Mutating a nanobody against a Thiohalorhabdus denitrificans protein

The target was a nucleotidyltransferase domain-containing protein from Thiohalorhabdus denitrificans.

Target sequence: MVRTIASSPGQPIPERVQEVALLAAAAVREELGPGARVVWFGSWPRGQARPRSDLDLGVERDPAISPGELAKARERLEDLPTLYSVDLVDLGEAGPTLREEVEREGMAL

Starting nanobody sequence: QVQLVESGGGLVQVGGSLRLSCVVSGSISGNLLMGWYRQAPGKRREMVADITRSGLKLYAGSVKGRFTISRDNAKKTSYLQMNNVKPEDTGVYYCRLVSGGDYWGQGTQVTVSS

Here is the predicted structure of the unmutated complex.
């Protein structure tokens, strides 16, 4: 079950990183539309991140995201005012292992 | 209970300026993101600007350079300064807050006339 960042106050993730995640999700939706579902996964939500760890975001949308749209969303993320790297994965193209990780440990943005 | 109240909407001439305010009332925890969204008749609601508690900002391409978002954390208020407005800026402007929940105001109308 995917928890939400908005409903998870007091979590161990530093506030600055939470702010970057939220801003990144907004940037993704600016490019892909408000119907895009954005989920934060990987080391930060798992509590295993190092101070400079990348942020891993997954996105899914119906209709499916084209390669061109995904590339533009990634460019938008590179323009964010942050030194953190934000990786974006199309969950519609993801294998079952990644989908299970996102469902188990992910945070909806 | 948390309530968001927008103010400052109204009629503005093309090229003019308008300032919107959003005041948050009630108990909030983790006021991480405040934002402004807008919706024109027959269109989907779109992001205009977002600002984090620490001051990181994101703008829609259509408003960048013309609109400025800011916030006053002590007053639990966000502001949207709209300069050099265009007819396509017409719509209902909604305040958004991410703070222990995802909250929206009821909206304020902005109408740009020639």
């Amino acid at each position: 079950m995917v928890r939400t960042i908005a409903s998870s106050p007091g979590q161990p993730i530093p506030e600055r990183v939470q702010e970057v995640a939220l801003l990144a999700a907004a940037a993704v939706r600016e490019e892909l539309g408000p119907g895009a579902r954005v989920v934060w996964f990987g080391s930060w939500p798992r509590g295993q991140a190092r101070p400079r760890s990348d942020l891993d975001l997954g996105v899914e949308r119906d209709p499916a995201i084209s390669p061109g749209e995904l590339a533009k969303a990634r460019e938008r993320l590179e323009d964010l005012p942050t030194l953190y790297s934000v990786d974006l994965v199309d969950l519609g193209e993801a294998g079952p292992t990644l989908r299970e990780e996102v469902e188990r440990e992910g945070m909806a943005l | 209970q948390v309530q968001l109240v927008e103010s400052g909407g109204g009629l503005v001439q093309v090229g003019g300026s308008l300032r919107l305010s959003c005041v948050v009332s009630g108990s909030i925890s983790g006021n991480l993101l405040m934002g402004w969204y807008r919706q024109a008749p027959g269109k989907r609601r779109e992001m205009v600007a977002d600002i984090t508690r620490s001051g990181l900002k994101l703008y829609a391409g259509s408003v960048k350079g013309r609109f400025t978002i800011s916030r006053d954390n002590a007053k639990k208020t966000s502001y949207l300064q709209m300069n050099n407005v265009k007819p396509e800026d017409t719509g209902v402007y909604y305040c958004r807050l991410v703070s222990g929940g995802d909250y929206w105001g009821q909206g304020t109308q902005v109408t740009v006339s020639s």

None of these binders was made or assayed; the structures and binding effects are all predictions.

Predicted binding deteriorated sharply after the first mutation, T52H. The binder's T52, in CDR2, had rested against E19 on a target helix, whereas the histidine variant could not be placed reliably. The ring was probably too large for a site that suited threonine. The starting design remained the incumbent.

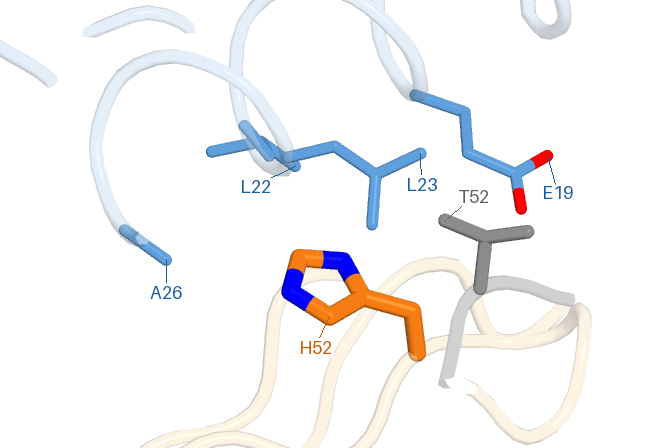
T52H with the old side chain in gray, the new one in orange, and target residues E19, L22, L23 and A26 in blue. Each close-up shows one of several predicted models, with close polar atoms joined by dashes; the text follows the consensus of the predictions, so the two can differ.

The L33Y variant, changed in CDR1, looked like a far worse binder than the incumbent in the prediction. Leucine had made a hydrophobic contact with the target's L22, and with tyrosine no convincing complex emerged. A rigid ring with a polar tip may have been hard to fit against the helix.

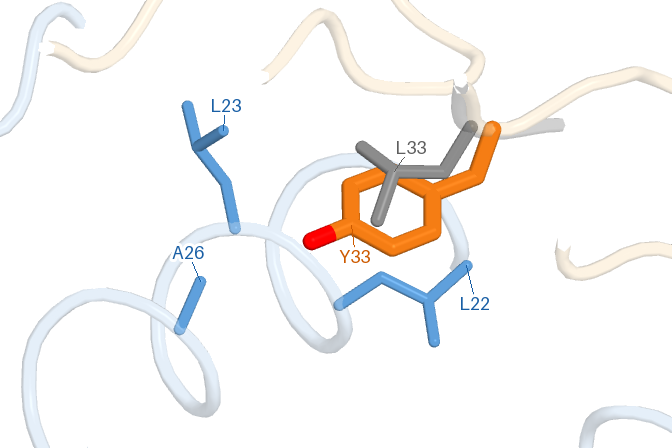
L33Y superimposed on the incumbent's pose, with target residues L22, L23 and A26.

For L58D, in CDR2, the predicted outcome was a large loss of affinity. The leucine had covered a nonpolar patch formed by the target's L23, A26 and A27, and the aspartate variant had no well-defined binding mode. Presumably that patch could not compensate a carboxylate for losing its surrounding water.

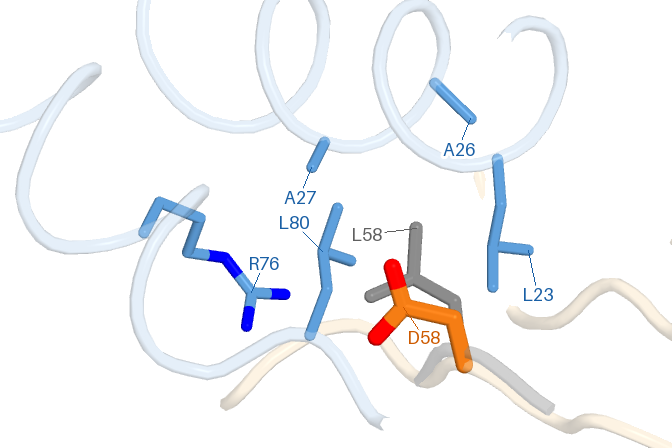
L58D overlaid on the incumbent's pose, with target residues L23, A26, A27, R76 and L80.

Relative to the incumbent, L33M made the nanobody a better predicted binder. Methionine kept the contact with the target's L22 and also reached L23. Its flexible, unbranched chain likely followed the hydrophobic surface in a way tyrosine could not. This variant became the incumbent.

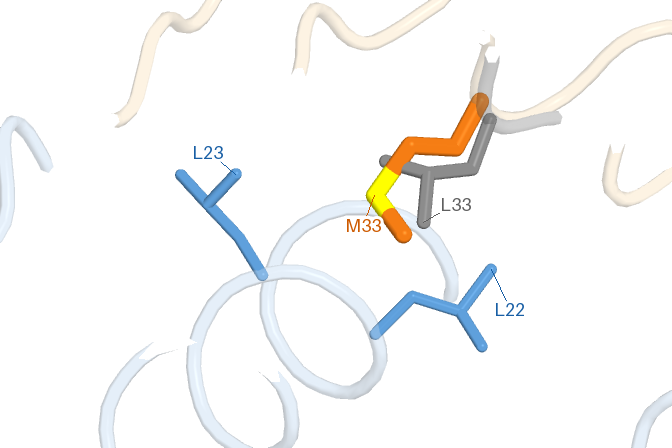
L33M beside target residues L22 and L23.

The binder with S54Y was predicted to underperform the incumbent badly. This CDR2 serine had hydrogen bonded to the target's R16 and E19, with a backbone hydrogen bond to E19 as well. The tyrosine variant gave no trustworthy pose, suggesting that this polar site suited a hydroxyl held close to the backbone.

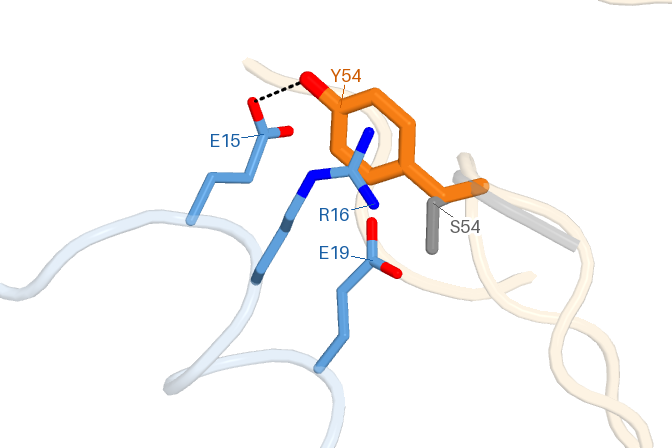
S54Y with target residues E15, R16 and E19.

Computed binding improved after K57V, in CDR2. Lysine and valine alike only grazed the target's L23 and P81, but the binder's T52 gained a contact with L23. The benefit may have been indirect, with the beta-branched valine steadying the local backbone. K57V was carried forward alongside L33M.

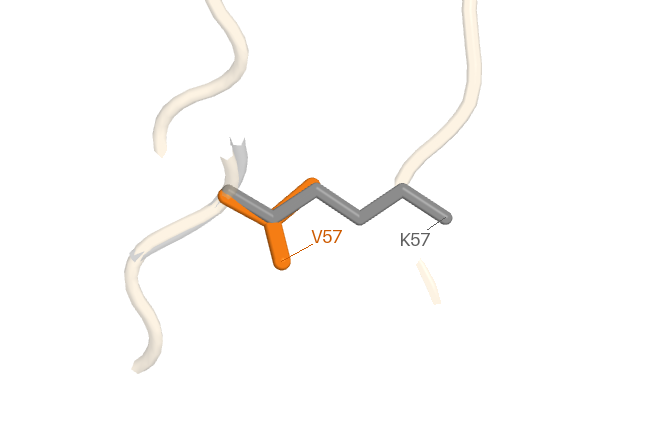
K57V, with no target residue near enough to be drawn.

The L58F variant was modelled as a much worse binder than the new incumbent. Phenylalanine retained the target's A27 but exchanged L23 and A26 for R76 and L80. Hydrophobicity alone was apparently insufficient, and the patch seemed to favor the shape of leucine.

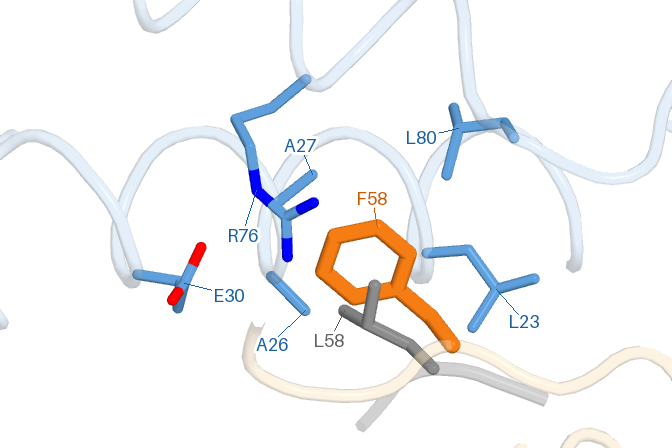
L58F among target residues L23, A26, A27, E30, R76 and L80.

For R53H, in CDR2, the prediction was essentially no change in affinity. Arginine had formed a salt bridge with the target's E15 and a backbone hydrogen bond to E19, while histidine merely brushed E19. Those interactions may have contributed little overall, as is common for salt bridges exposed to water. The incumbent kept R53.

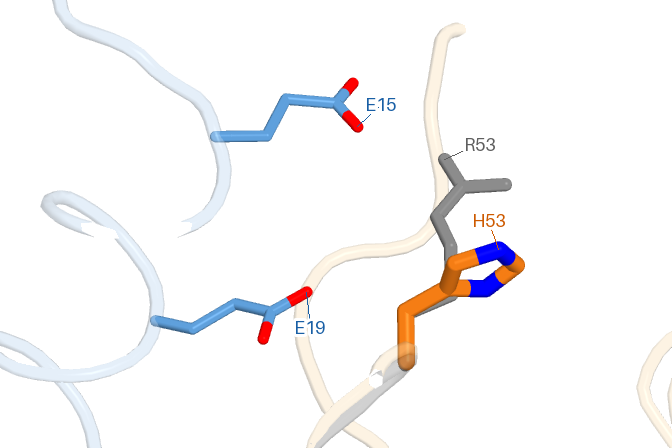
R53H with target residues E15 and E19.

Compared with the incumbent, L58F+V98I made the nanobody a far poorer predicted binder. In CDR3, isoleucine lay against the target's L22 just as valine had. F58 again left the target's L23 and A26, touching A27, E30, R76 and L80. L58F alone had been enough for a large loss, so the trial said little about V98I.

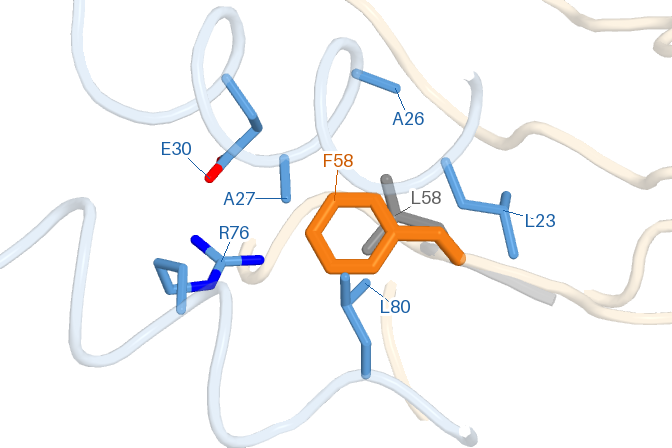
The L58F site of the double mutant, with target residues L23, A26, A27, E30, R76 and L80.

The binder with T52H, now on the L33M+K57V background, was expected to fall far short of the incumbent. Threonine here hydrogen bonded to the target's E19 and nestled against E19 and L23. Histidine again left the pose unresolved, so the intervening mutations had apparently made no room for it.

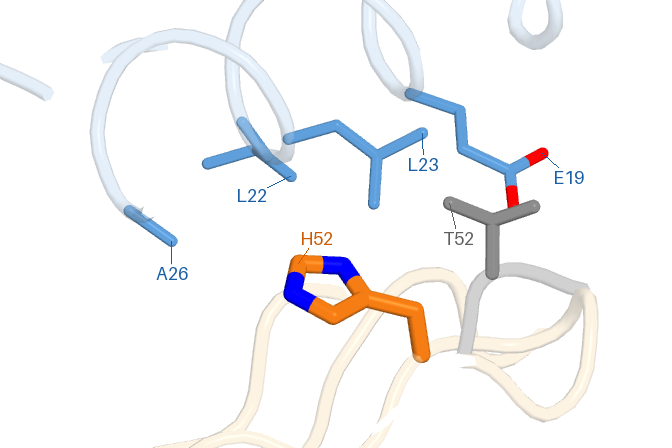
T52H with target residues E19, L22, L23 and A26.

Predicted binding remained comparable after V98H. Histidine preserved valine's contact with the target's L22, which suggested that this CDR3 position could accept a larger, more polar side chain. The mutation was not carried forward.

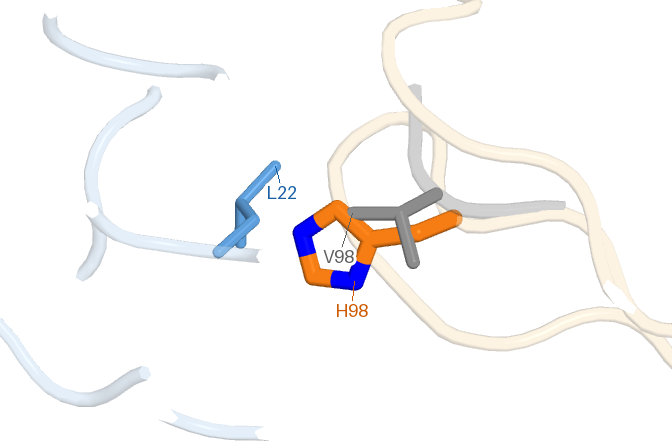
V98H next to target residue L22.

The L58Y+Y59F variant looked far weaker than the incumbent in computed binding. Y58 hydrogen bonded to the target's E30 and contacted A27 and L80, but gave up L23 and A26. Next door in CDR2, F59 lost the backbone hydrogen bond to the target's R76 and only skimmed E30, while the binder's V98 picked up the target's A6. Neither mutation was tried alone, although the shift at position 58 resembled that seen with phenylalanine.

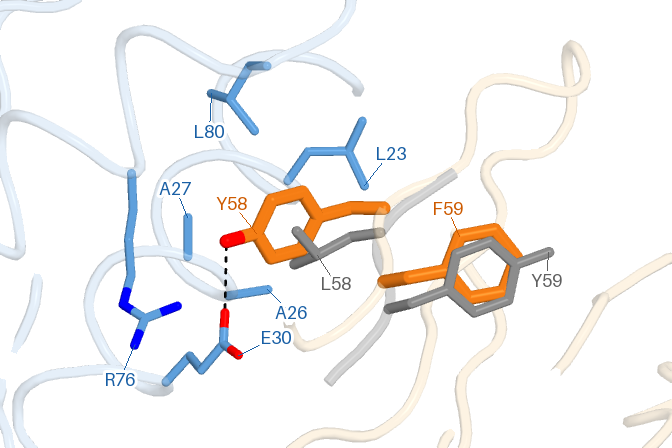
L58Y+Y59F with target residues L23, A26, A27, E30, R76 and L80.

For N31M+Y59Q, the predicted outcome was a gain of affinity. Position 31, in CDR1, had no persistent target contact before or after, and Q59 kept tyrosine's backbone hydrogen bond to the target's R76. Elsewhere, the binder's G61 lost a backbone hydrogen bond to the target's E30, and its R96 came near the target's like-charged R29. These contacts did not explain the gain, and neither mutation could be credited separately. Both entered the incumbent.

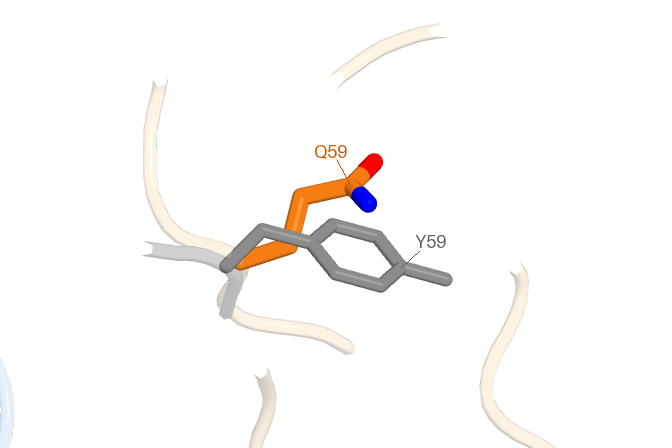
The Y59Q site, with no target residue close enough to be drawn.

On this new background, S54Y made the nanobody a much poorer predicted binder than the incumbent. Tyrosine kept the backbone hydrogen bond to the target's E19 and bonded to E15, but it leaned on R16 and E19 in place of serine's side-chain hydrogen bonds. Losing those bonds may have outweighed new contacts from the binder's L56 and G61 to the target's L23 and E30, respectively.

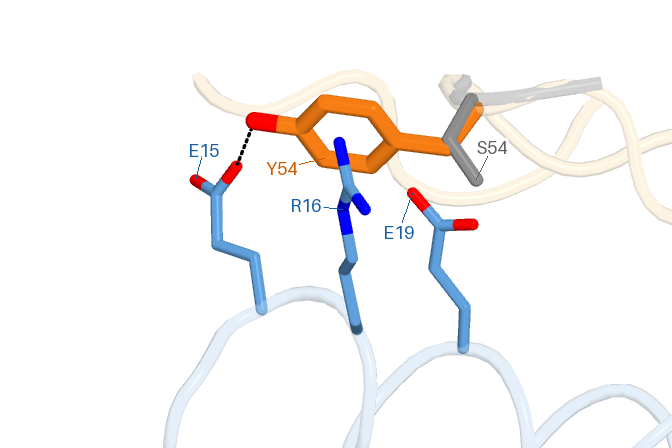
S54Y beside target residues E15, R16 and E19.

The binder with R53Q+L58Y was predicted to trail the incumbent by a wide margin. Q53 kept the backbone bond to the target's E19 but lost the E15 salt bridge. Y58 contacted the target's A26, A27 and L80 and hydrogen bonded to E30 and R76, yet no longer reached L23. The binder's M33 also lost L23 and Q59 lost its bond to R76, although L56 and G61 gained contacts. Given the tolerance for R53H, tyrosine seemed the likelier cause, but the trial did not isolate it.

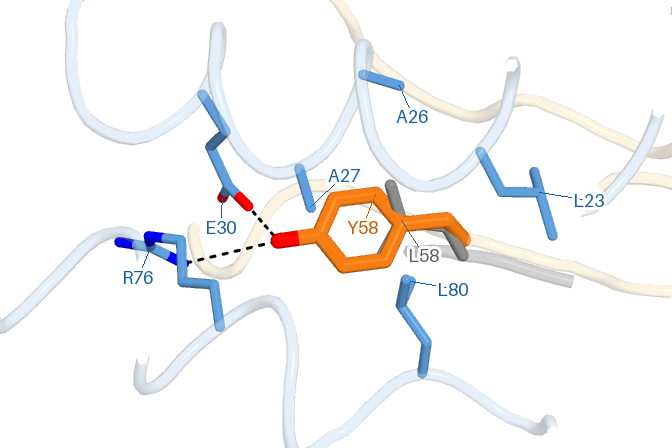
The L58Y site of the double mutant, with target residues L23, A26, A27, E30, R76 and L80.

Modelled binding deteriorated greatly after S54E+V57A. Glutamate replaced serine's side-chain hydrogen bonds with a salt bridge to the target's R16, bringing its negative charge close to the target's E19. A57 grazed only the target's P81, losing valine's faint touch on L23. Contacts gained elsewhere, including a salt bridge from the binder's R53 to E19, did not compensate. Charge repulsion and removal of the valine could both have contributed.

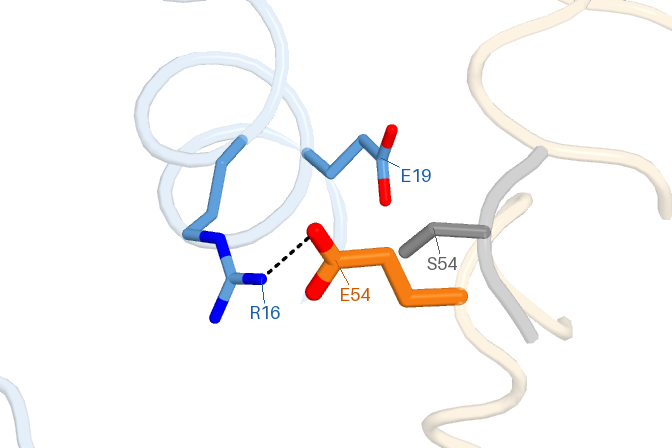
The S54E site with target residues R16 and E19.

The L58H variant came out of the prediction as a far worse binder than the incumbent. Where leucine had sat on the target's L23, A26 and A27, histidine yielded no dependable placement. Being both polar and aromatic, it plausibly shared drawbacks with the earlier replacements there.

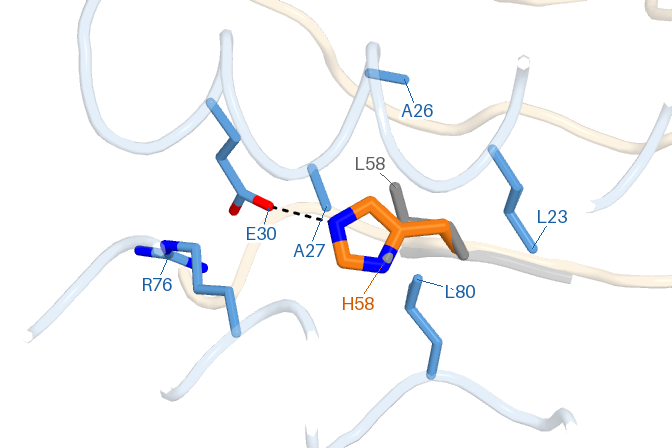
L58H with target residues L23, A26, A27, E30, R76 and L80.

For S54D, the predicted outcome was a loss of affinity, though a milder one than with tyrosine. Aspartate kept the backbone bond to the target's E19 and formed a salt bridge with R16, but pressed a carboxylate against E19, to which serine's hydroxyl had bonded. The binder's R53 also lost its backbone bond to E19. With opposite target charges side by side, a small neutral hydroxyl was probably better able to satisfy both.

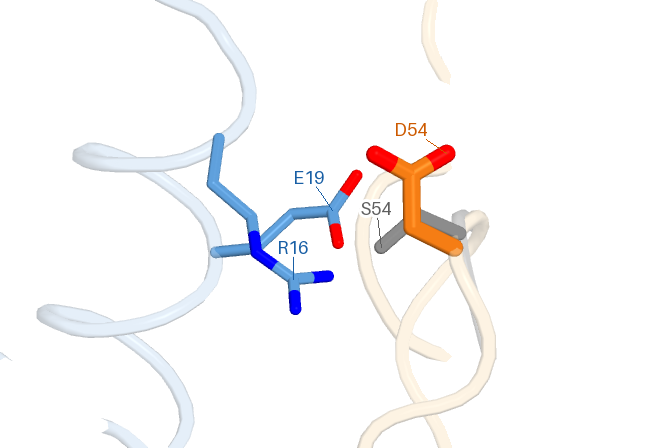
S54D with target residues R16 and E19.

The best design overall was N31M+L33M+K57V+Y59Q, which had a confidently modelled interface and was predicted to bind far better than the starting nanobody.

Final sequence: QVQLVESGGGLVQVGGSLRLSCVVSGSISGMLMMGWYRQAPGKRREMVADITRSGLVLQAGSVKGRFTISRDNAKKTSYLQMNNVKPEDTGVYYCRLVSGGDYWGQGTQVTVSS

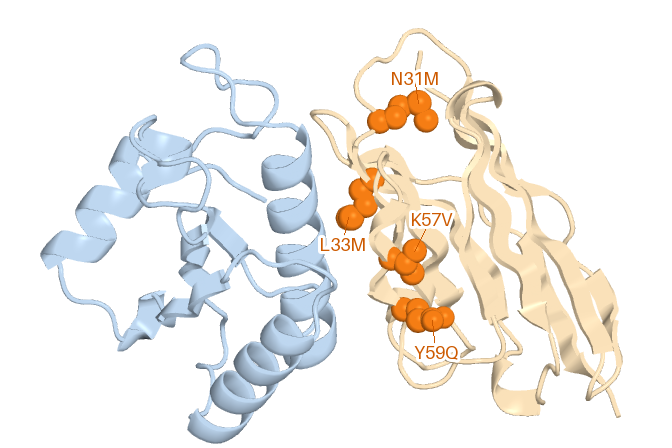
The whole final complex, with the target in pale blue, the binder in pale orange and the side chains that differ from the start as orange spheres.

Taken together, the predictions favored a binder whose CDR2 closely matched the target helix running from E15 to E30. At the charged end, around the target's R16 and E19, they favored the small hydroxyl side chains of T52 and S54. On the nonpolar stretch they favored leucine at binder position 58, over L23, A26 and A27, and a flexible methionine at position 33, across L22 and L23. At the margins, valine was preferred to lysine at 57, and M31 and Q59 were favored as a pair, while positions 53 and 98 accepted histidine without benefit. The changes to avoid were bulky rings at 33, 52 and 54, a negative charge at 54 beside the target's E19, and aromatic or acidic replacements for L58, even in variants that gained new hydrogen bonds or salt bridges.